# Tuning a nanobody against a GTP-binding protein from Thermococci

The most distinctive residue of this site was a methionine, set in a loop between two prolines and sharing that stretch with a glutamate and a leucine. It belonged to the target, a GTP-binding protein from Thermococci, and the binder was a 123-residue nanobody (VHH).

Target sequence: MKRIKLGHHYYYVVTPDDLSTRKFRGKNIVLEGVVEDKPLVEFLPMELPSWRTTFKIHGFSVEFAGSPCVGKGDTVKVYGRFVGDGIIATAIETERAIFTTEE

Starting nanobody: EVQLLESGGGEVQPGGSLRLSCAASGFTLSRATNSWYRQAPGKQREWVSTIGSDGTTYYAESVKGRFTISRDNAKNTLYLQMSSLRAEDTAVYYCATIERVVNGIVMRWSTYWGQGTLVTVKP

The structures and outcomes here were all computed rather than measured, so read every effect on binding as a prediction. Each mutant was built on the best design up to that point, the baseline, and compared with it. Numbering runs sequentially along each chain and follows no antibody scheme.

## 1. M107I

Once M107I was adopted in CDR3, the nanobody was predicted to bind far more tightly. The starting design had no reliable placement on the target. In the mutant, I107 formed backbone-to-backbone hydrogen bonds with target I98 and T100 and rested against target F99.

Isoleucine is β-branched and favors an extended backbone, which may have helped CDR3 pair with this target strand. M107I became the baseline.

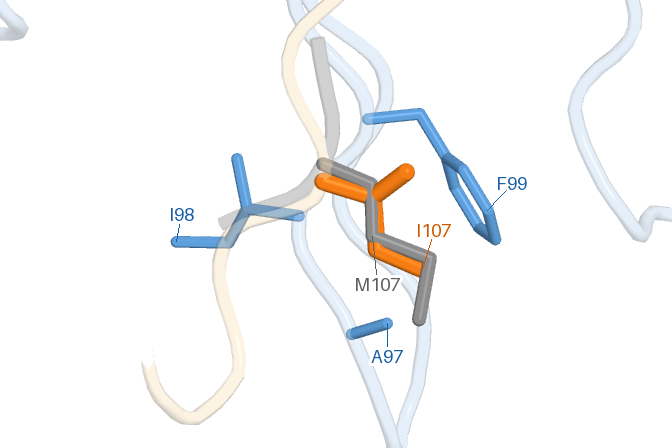
M107I near target A97, I98 and F99, with the old side chain in gray, the new one in orange and target residues in blue. Only one of the repeated predictions is pictured each time, with dashes for its possible hydrogen bonds; the text goes by what most predictions agree on, which may be fewer bonds.

## 2. I105Y

I105Y, also in CDR3, was expected to leave binding about as it was. Binder I105 had both hydrogen-bonded to the backbone of target I98 and packed against that residue. Tyrosine kept the bond but gave up the packing.

A main-chain bond needs no particular side chain, and the lost packing apparently counted for little. The baseline stayed.

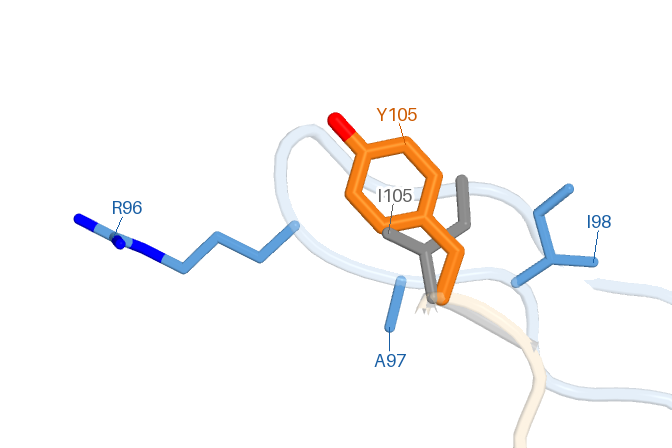
I105Y beside target R96, A97 and I98.

## 3. I98R

Given I98R in the binder's CDR3, the model expected greatly diminished binding. Binder I98 had sat against target L48 and P49, and with arginine there the complex could no longer be placed with confidence.

Leucine and proline side chains offer nothing to offset a charge, so a long cationic residue was probably a poor match. The swap was dropped.

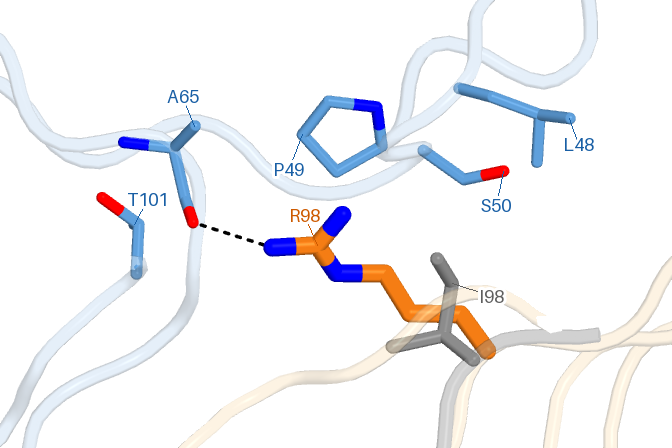
Binder I98R with target L48, P49, S50, A65 and T101.

## 4. T33F/V106L

With T33F/V106L in place, the nanobody was predicted to bind far more loosely. In the baseline, T33 of CDR1 leaned on target F43, while V106 of CDR3 only grazed target I98 and T100. The mutant had no dependable binding mode.

A phenyl ring may have been too large for the threonine's space, but this pair alone could not show which swap was responsible. Neither was kept.

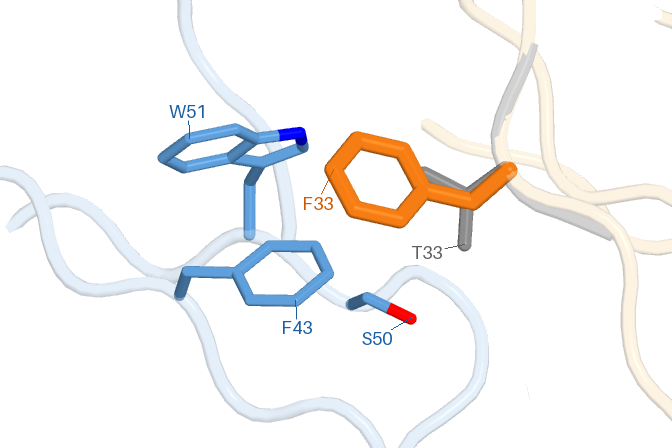
T33F laid onto the earlier design's pose, with target F43, S50 and W51.

## 5. I107V/R108K

The CDR3 pair I107V/R108K was expected to weaken binding severely. Binder I107 had paired with the target strand and contacted F99. Binder R108 had lain along target T100, E102 and E103, hydrogen-bonding to the E102 backbone. No convincing complex emerged for the mutant.

Both swaps look conservative, yet valine offers less nonpolar surface and lysine lacks arginine's flat, donor-rich guanidinium group. Either loss could have mattered, and the baseline held.

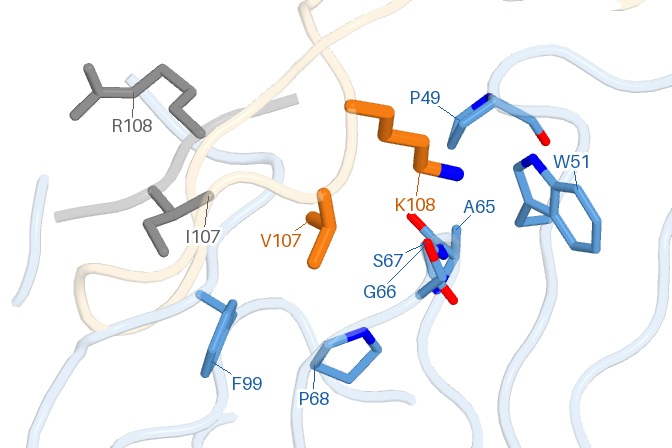
I107V/R108K overlaid on the earlier design's pose, with target P49, W51, A65, G66, S67, P68 and F99.

## 6. V106I

Given V106I, the model expected essentially unaltered binding. Valine at this CDR3 position had only brushed target I98 and T100, and isoleucine did the same.

An extra carbon seemingly gave too little reach to make a real contact. The baseline kept V106.

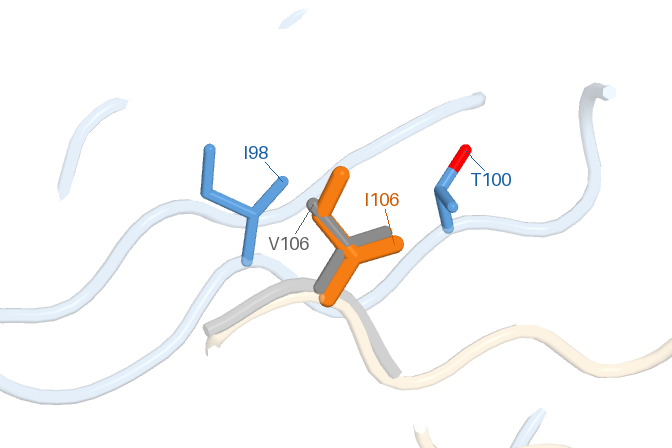
V106I next to target I98 and T100.

## 7. T50R

Once T50R was introduced in CDR2, modeled binding became much looser. Binder T50 had nestled against target P45 and hydrogen-bonded to its backbone, whereas the mutant found no trustworthy placement.

Threonine holds its hydroxyl close to the main chain, so the target loop had to lie near. Arginine probably could not fit in that gap, and it was not carried forward.

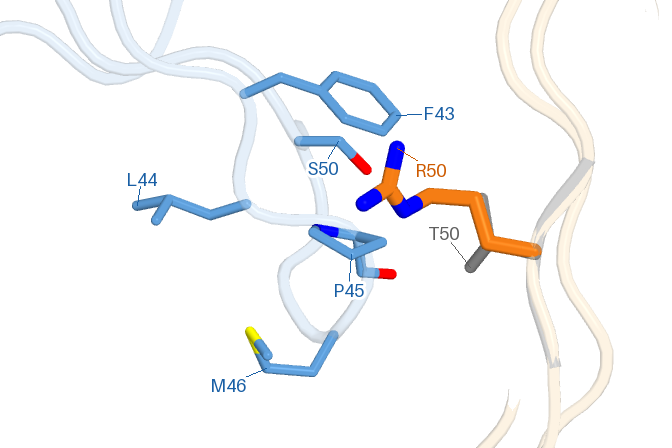
T50R laid onto the earlier design's pose, with target F43, L44, P45, M46 and S50.

## 8. I105R/V106F

I105R/V106F in CDR3 was expected to improve binding. R105 retained the isoleucine's backbone bond and packing with target I98, and added a salt bridge to target E93 and hydrogen bonds to the backbone of T94 and E95. Where V106 had hardly reached the target, F106 packed against its L6 and I98.

Nearby, binder I107 gained contact with target A97, while the hydrogen bonds from binder R108 to target E102 and from binder W109 to target T100 disappeared. The charge pairing and broader nonpolar contact plausibly outweighed those losses, although this mutant could not apportion the credit. Both swaps joined M107I in the baseline.

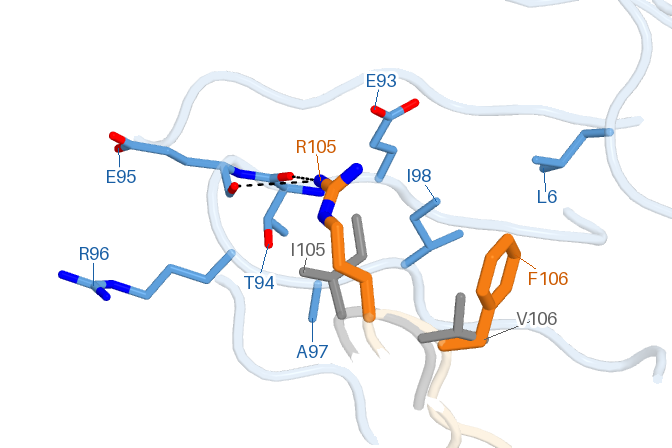
I105R/V106F among target L6, E93, T94, E95, R96, A97 and I98.

## 9. I98R

Given binder I98R on the updated baseline, the model again expected sharply diminished binding. This time there was a structure to inspect. The isoleucine had contacted target L48 and P49, but arginine kept only P49, and binder W109 lost its packing against target G66 and S67.

That suggested arginine both suited the nonpolar patch poorly and disturbed another part of CDR3. The baseline was unchanged.

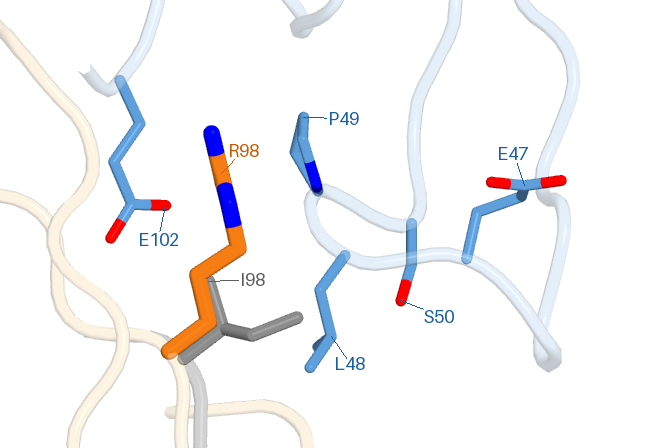
Binder I98R with target E47, L48, P49, S50 and E102.

## 10. T50S/Y58R

With T50S/Y58R in CDR2, the nanobody was predicted to hold the target far more loosely. Binder T50 had packed and hydrogen-bonded at target P45, and binder Y58 had covered target F43 and P45. The mutant's position on the target was uncertain.

Serine keeps the hydroxyl but loses a methyl group, and arginine replaces a ring well suited to phenylalanine and proline. Lost nonpolar packing was a reasonable explanation, though neither swap was tested alone. Both were discarded.

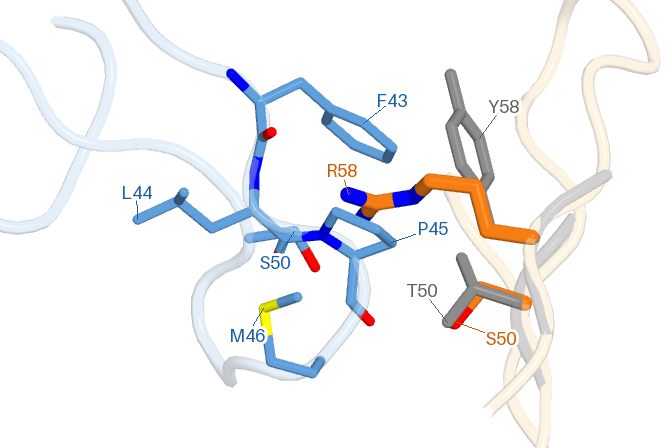
T50S/Y58R overlaid on the earlier design's pose, with target F43, L44, P45, M46 and S50.

## 11. F106A

F106A was expected to weaken binding. The CDR3 phenylalanine had spanned target L6 and I98, while alanine lost L6 and only skimmed I98.

This single swap indicated that the ring contributed in its own right, probably by reaching nonpolar surface that alanine, valine and isoleucine largely missed. F106 stayed in the baseline.

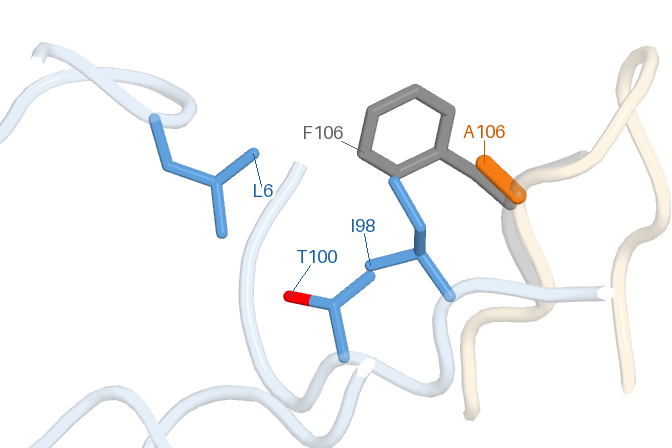
F106A with target L6, I98 and T100.

## 12. R108N/W109D

Given R108N/W109D in CDR3, the model expected much poorer binding. Binder R108 had rested on target T100 and E103, and binder W109 on target F64, G66 and S67. The mutant could not be docked reliably.

The pair removed a large aromatic surface and made the loop more negative near the target's acidic E102 and E103. Either effect could have been costly, and the baseline remained.

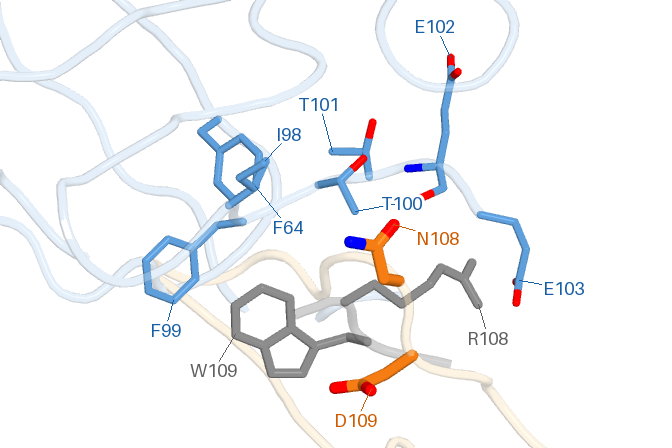
R108N/W109D laid onto the earlier design's pose, with target F64, I98, F99, T100, T101, E102 and E103.

## 13. T33D/F106G

Once T33D/F106G was made, predicted binding was far looser. Binder T33 had contacted target F43, and binder F106 had contacted target L6 and I98, but the mutant gave no credible arrangement to compare.

Aspartate would put a charge beside an aromatic ring, while glycine would remove the side chain at 106 and make CDR3 more flexible. These possible causes could not be separated, and neither swap was retained.

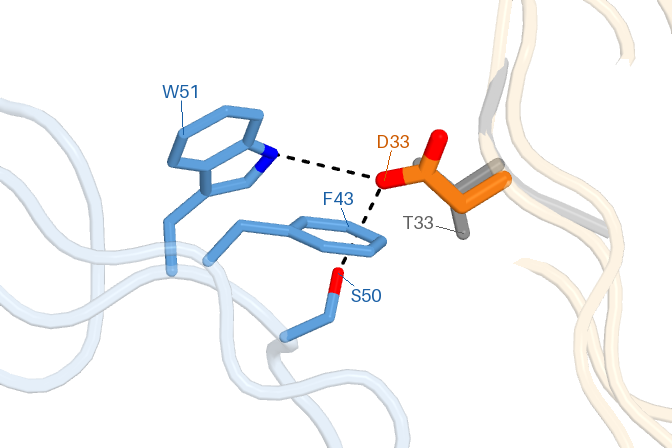
T33D near target F43, S50 and W51.

## 14. T33F

T33F alone was expected to weaken binding greatly. The CDR1 phenylalanine kept threonine's contact with target F43 and even added W51. However, binder W47 and T50 lost their hydrogen bonds to the target P45 backbone, and binder Y37 switched its bond from the backbone of target M46 to that of P45.

The larger ring appeared to buy local contact at the price of shifting the target loop against the framework and CDR2. The baseline kept T33.

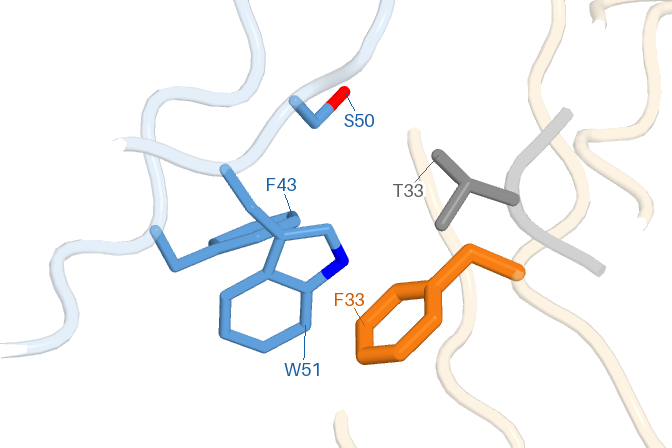
T33F near target F43, S50 and W51.

## 15. R105I/I107M

Given R105I/I107M, which restored two starting CDR3 residues, the model expected strongly diminished binding. I105 kept the backbone bond and packing with target I98 but lost the salt bridge to E93 and the bonds to T94 and E95. M107 made the same contacts as I107, and binder R100 gained a hydrogen bond to the target S67 backbone.

The lost polar contacts were the visible cost. The first mutant suggested that methionine also played a part, though the contacts here did not show how. The baseline stood.

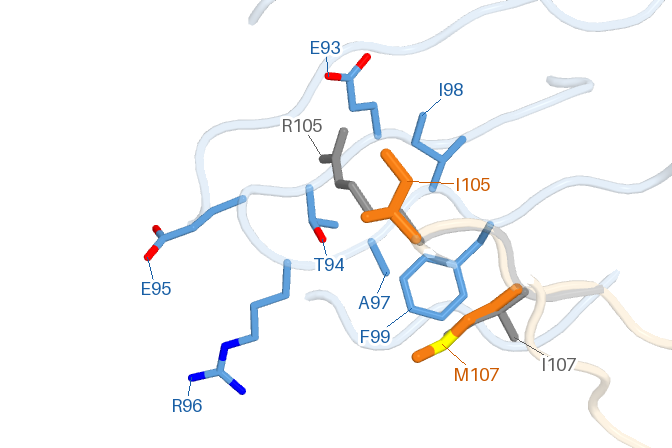
R105I/I107M with target E93, T94, E95, R96, A97, I98 and F99.

## 16. T50W

With T50W in CDR2, the nanobody was predicted to bind much more loosely. Threonine had supplied both packing and a hydrogen bond at target P45, and the tryptophan mutant had no well-defined binding mode.

As with arginine here, the likely problem was bulk where the target loop came close. The swap was dropped.

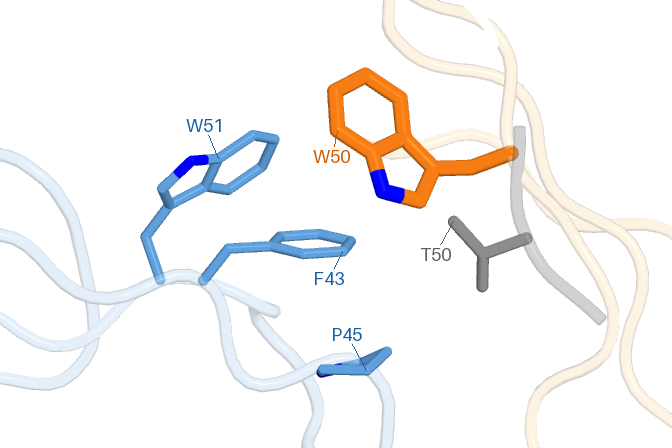
T50W beside target F43, P45 and W51.

## 17. I98V

I98V in the binder's CDR3 was expected to improve binding. Valine contacted target L48 and P49 just as isoleucine had. The difference lay elsewhere: binder R108 regained its hydrogen bond to the target E102 backbone, and binder W109 regained its backbone pairing with target T100.

A slightly smaller nonpolar side chain may have let CDR3 settle more closely, which would also fit the poor showing of arginine here. I98V was kept.

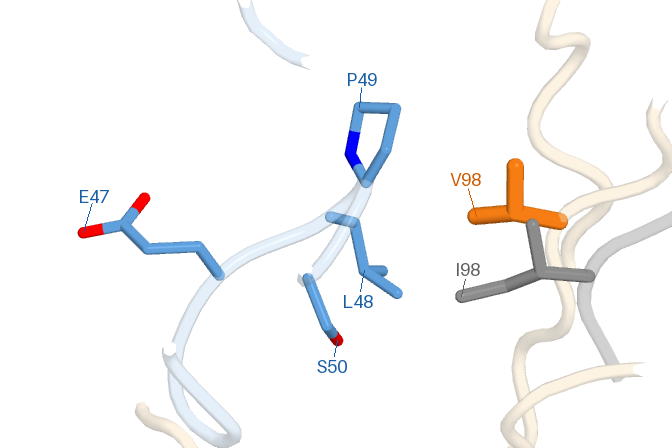
Binder I98V with target E47, L48, P49 and S50.

## What the predictions favored

The best design overall carried I98V/I105R/V106F/M107I and was predicted to bind far better than the start.

Final nanobody: EVQLLESGGGEVQPGGSLRLSCAASGFTLSRATNSWYRQAPGKQREWVSTIGSDGTTYYAESVKGRFTISRDNAKNTLYLQMSSLRAEDTAVYYCATVERVVNGRFIRWSTYWGQGTLVTVKP

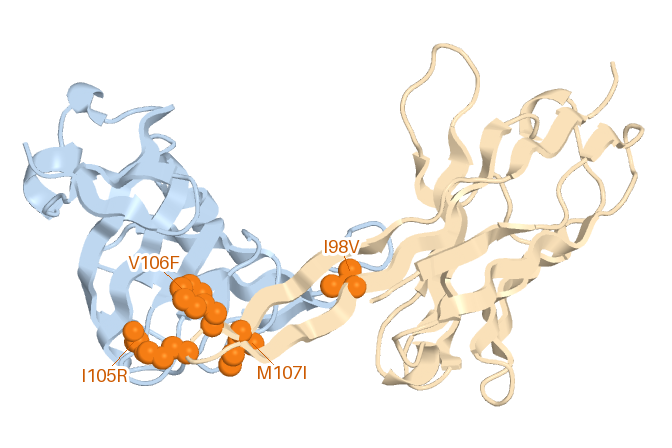
The whole final complex, with the target in pale blue, the binder in pale orange and side chains that differ from the start as orange spheres.

Along the target's I98 to T100 strand, the predictions favored a CDR3 that paired backbone to backbone through positions 105, 107 and 109. The preferred side chains were isoleucine at 107 against target F99, an aromatic ring at 106 reaching target L6 and I98, and, alongside that ring, arginine at 105 near target E93. Binder R108 lay along the target's acidic end, and W109 contacted target P49, F64, G66, S67 and F99. Both looked worth preserving, though they were only changed in double mutants.

Around the target's F43 to P49 stretch, the predictions favored compact binder residues: threonine at 33, threonine at 50 to bond with the target P45 backbone, and valine at 98. Binder Y37, W47, Y58, T111 and W113 completed this largely aromatic surface, although none was varied alone.

The changes to avoid, by these predictions, were bulk at binder positions 33 and 50, a long charged residue at 98, methionine at 107 and loss of the ring at 106.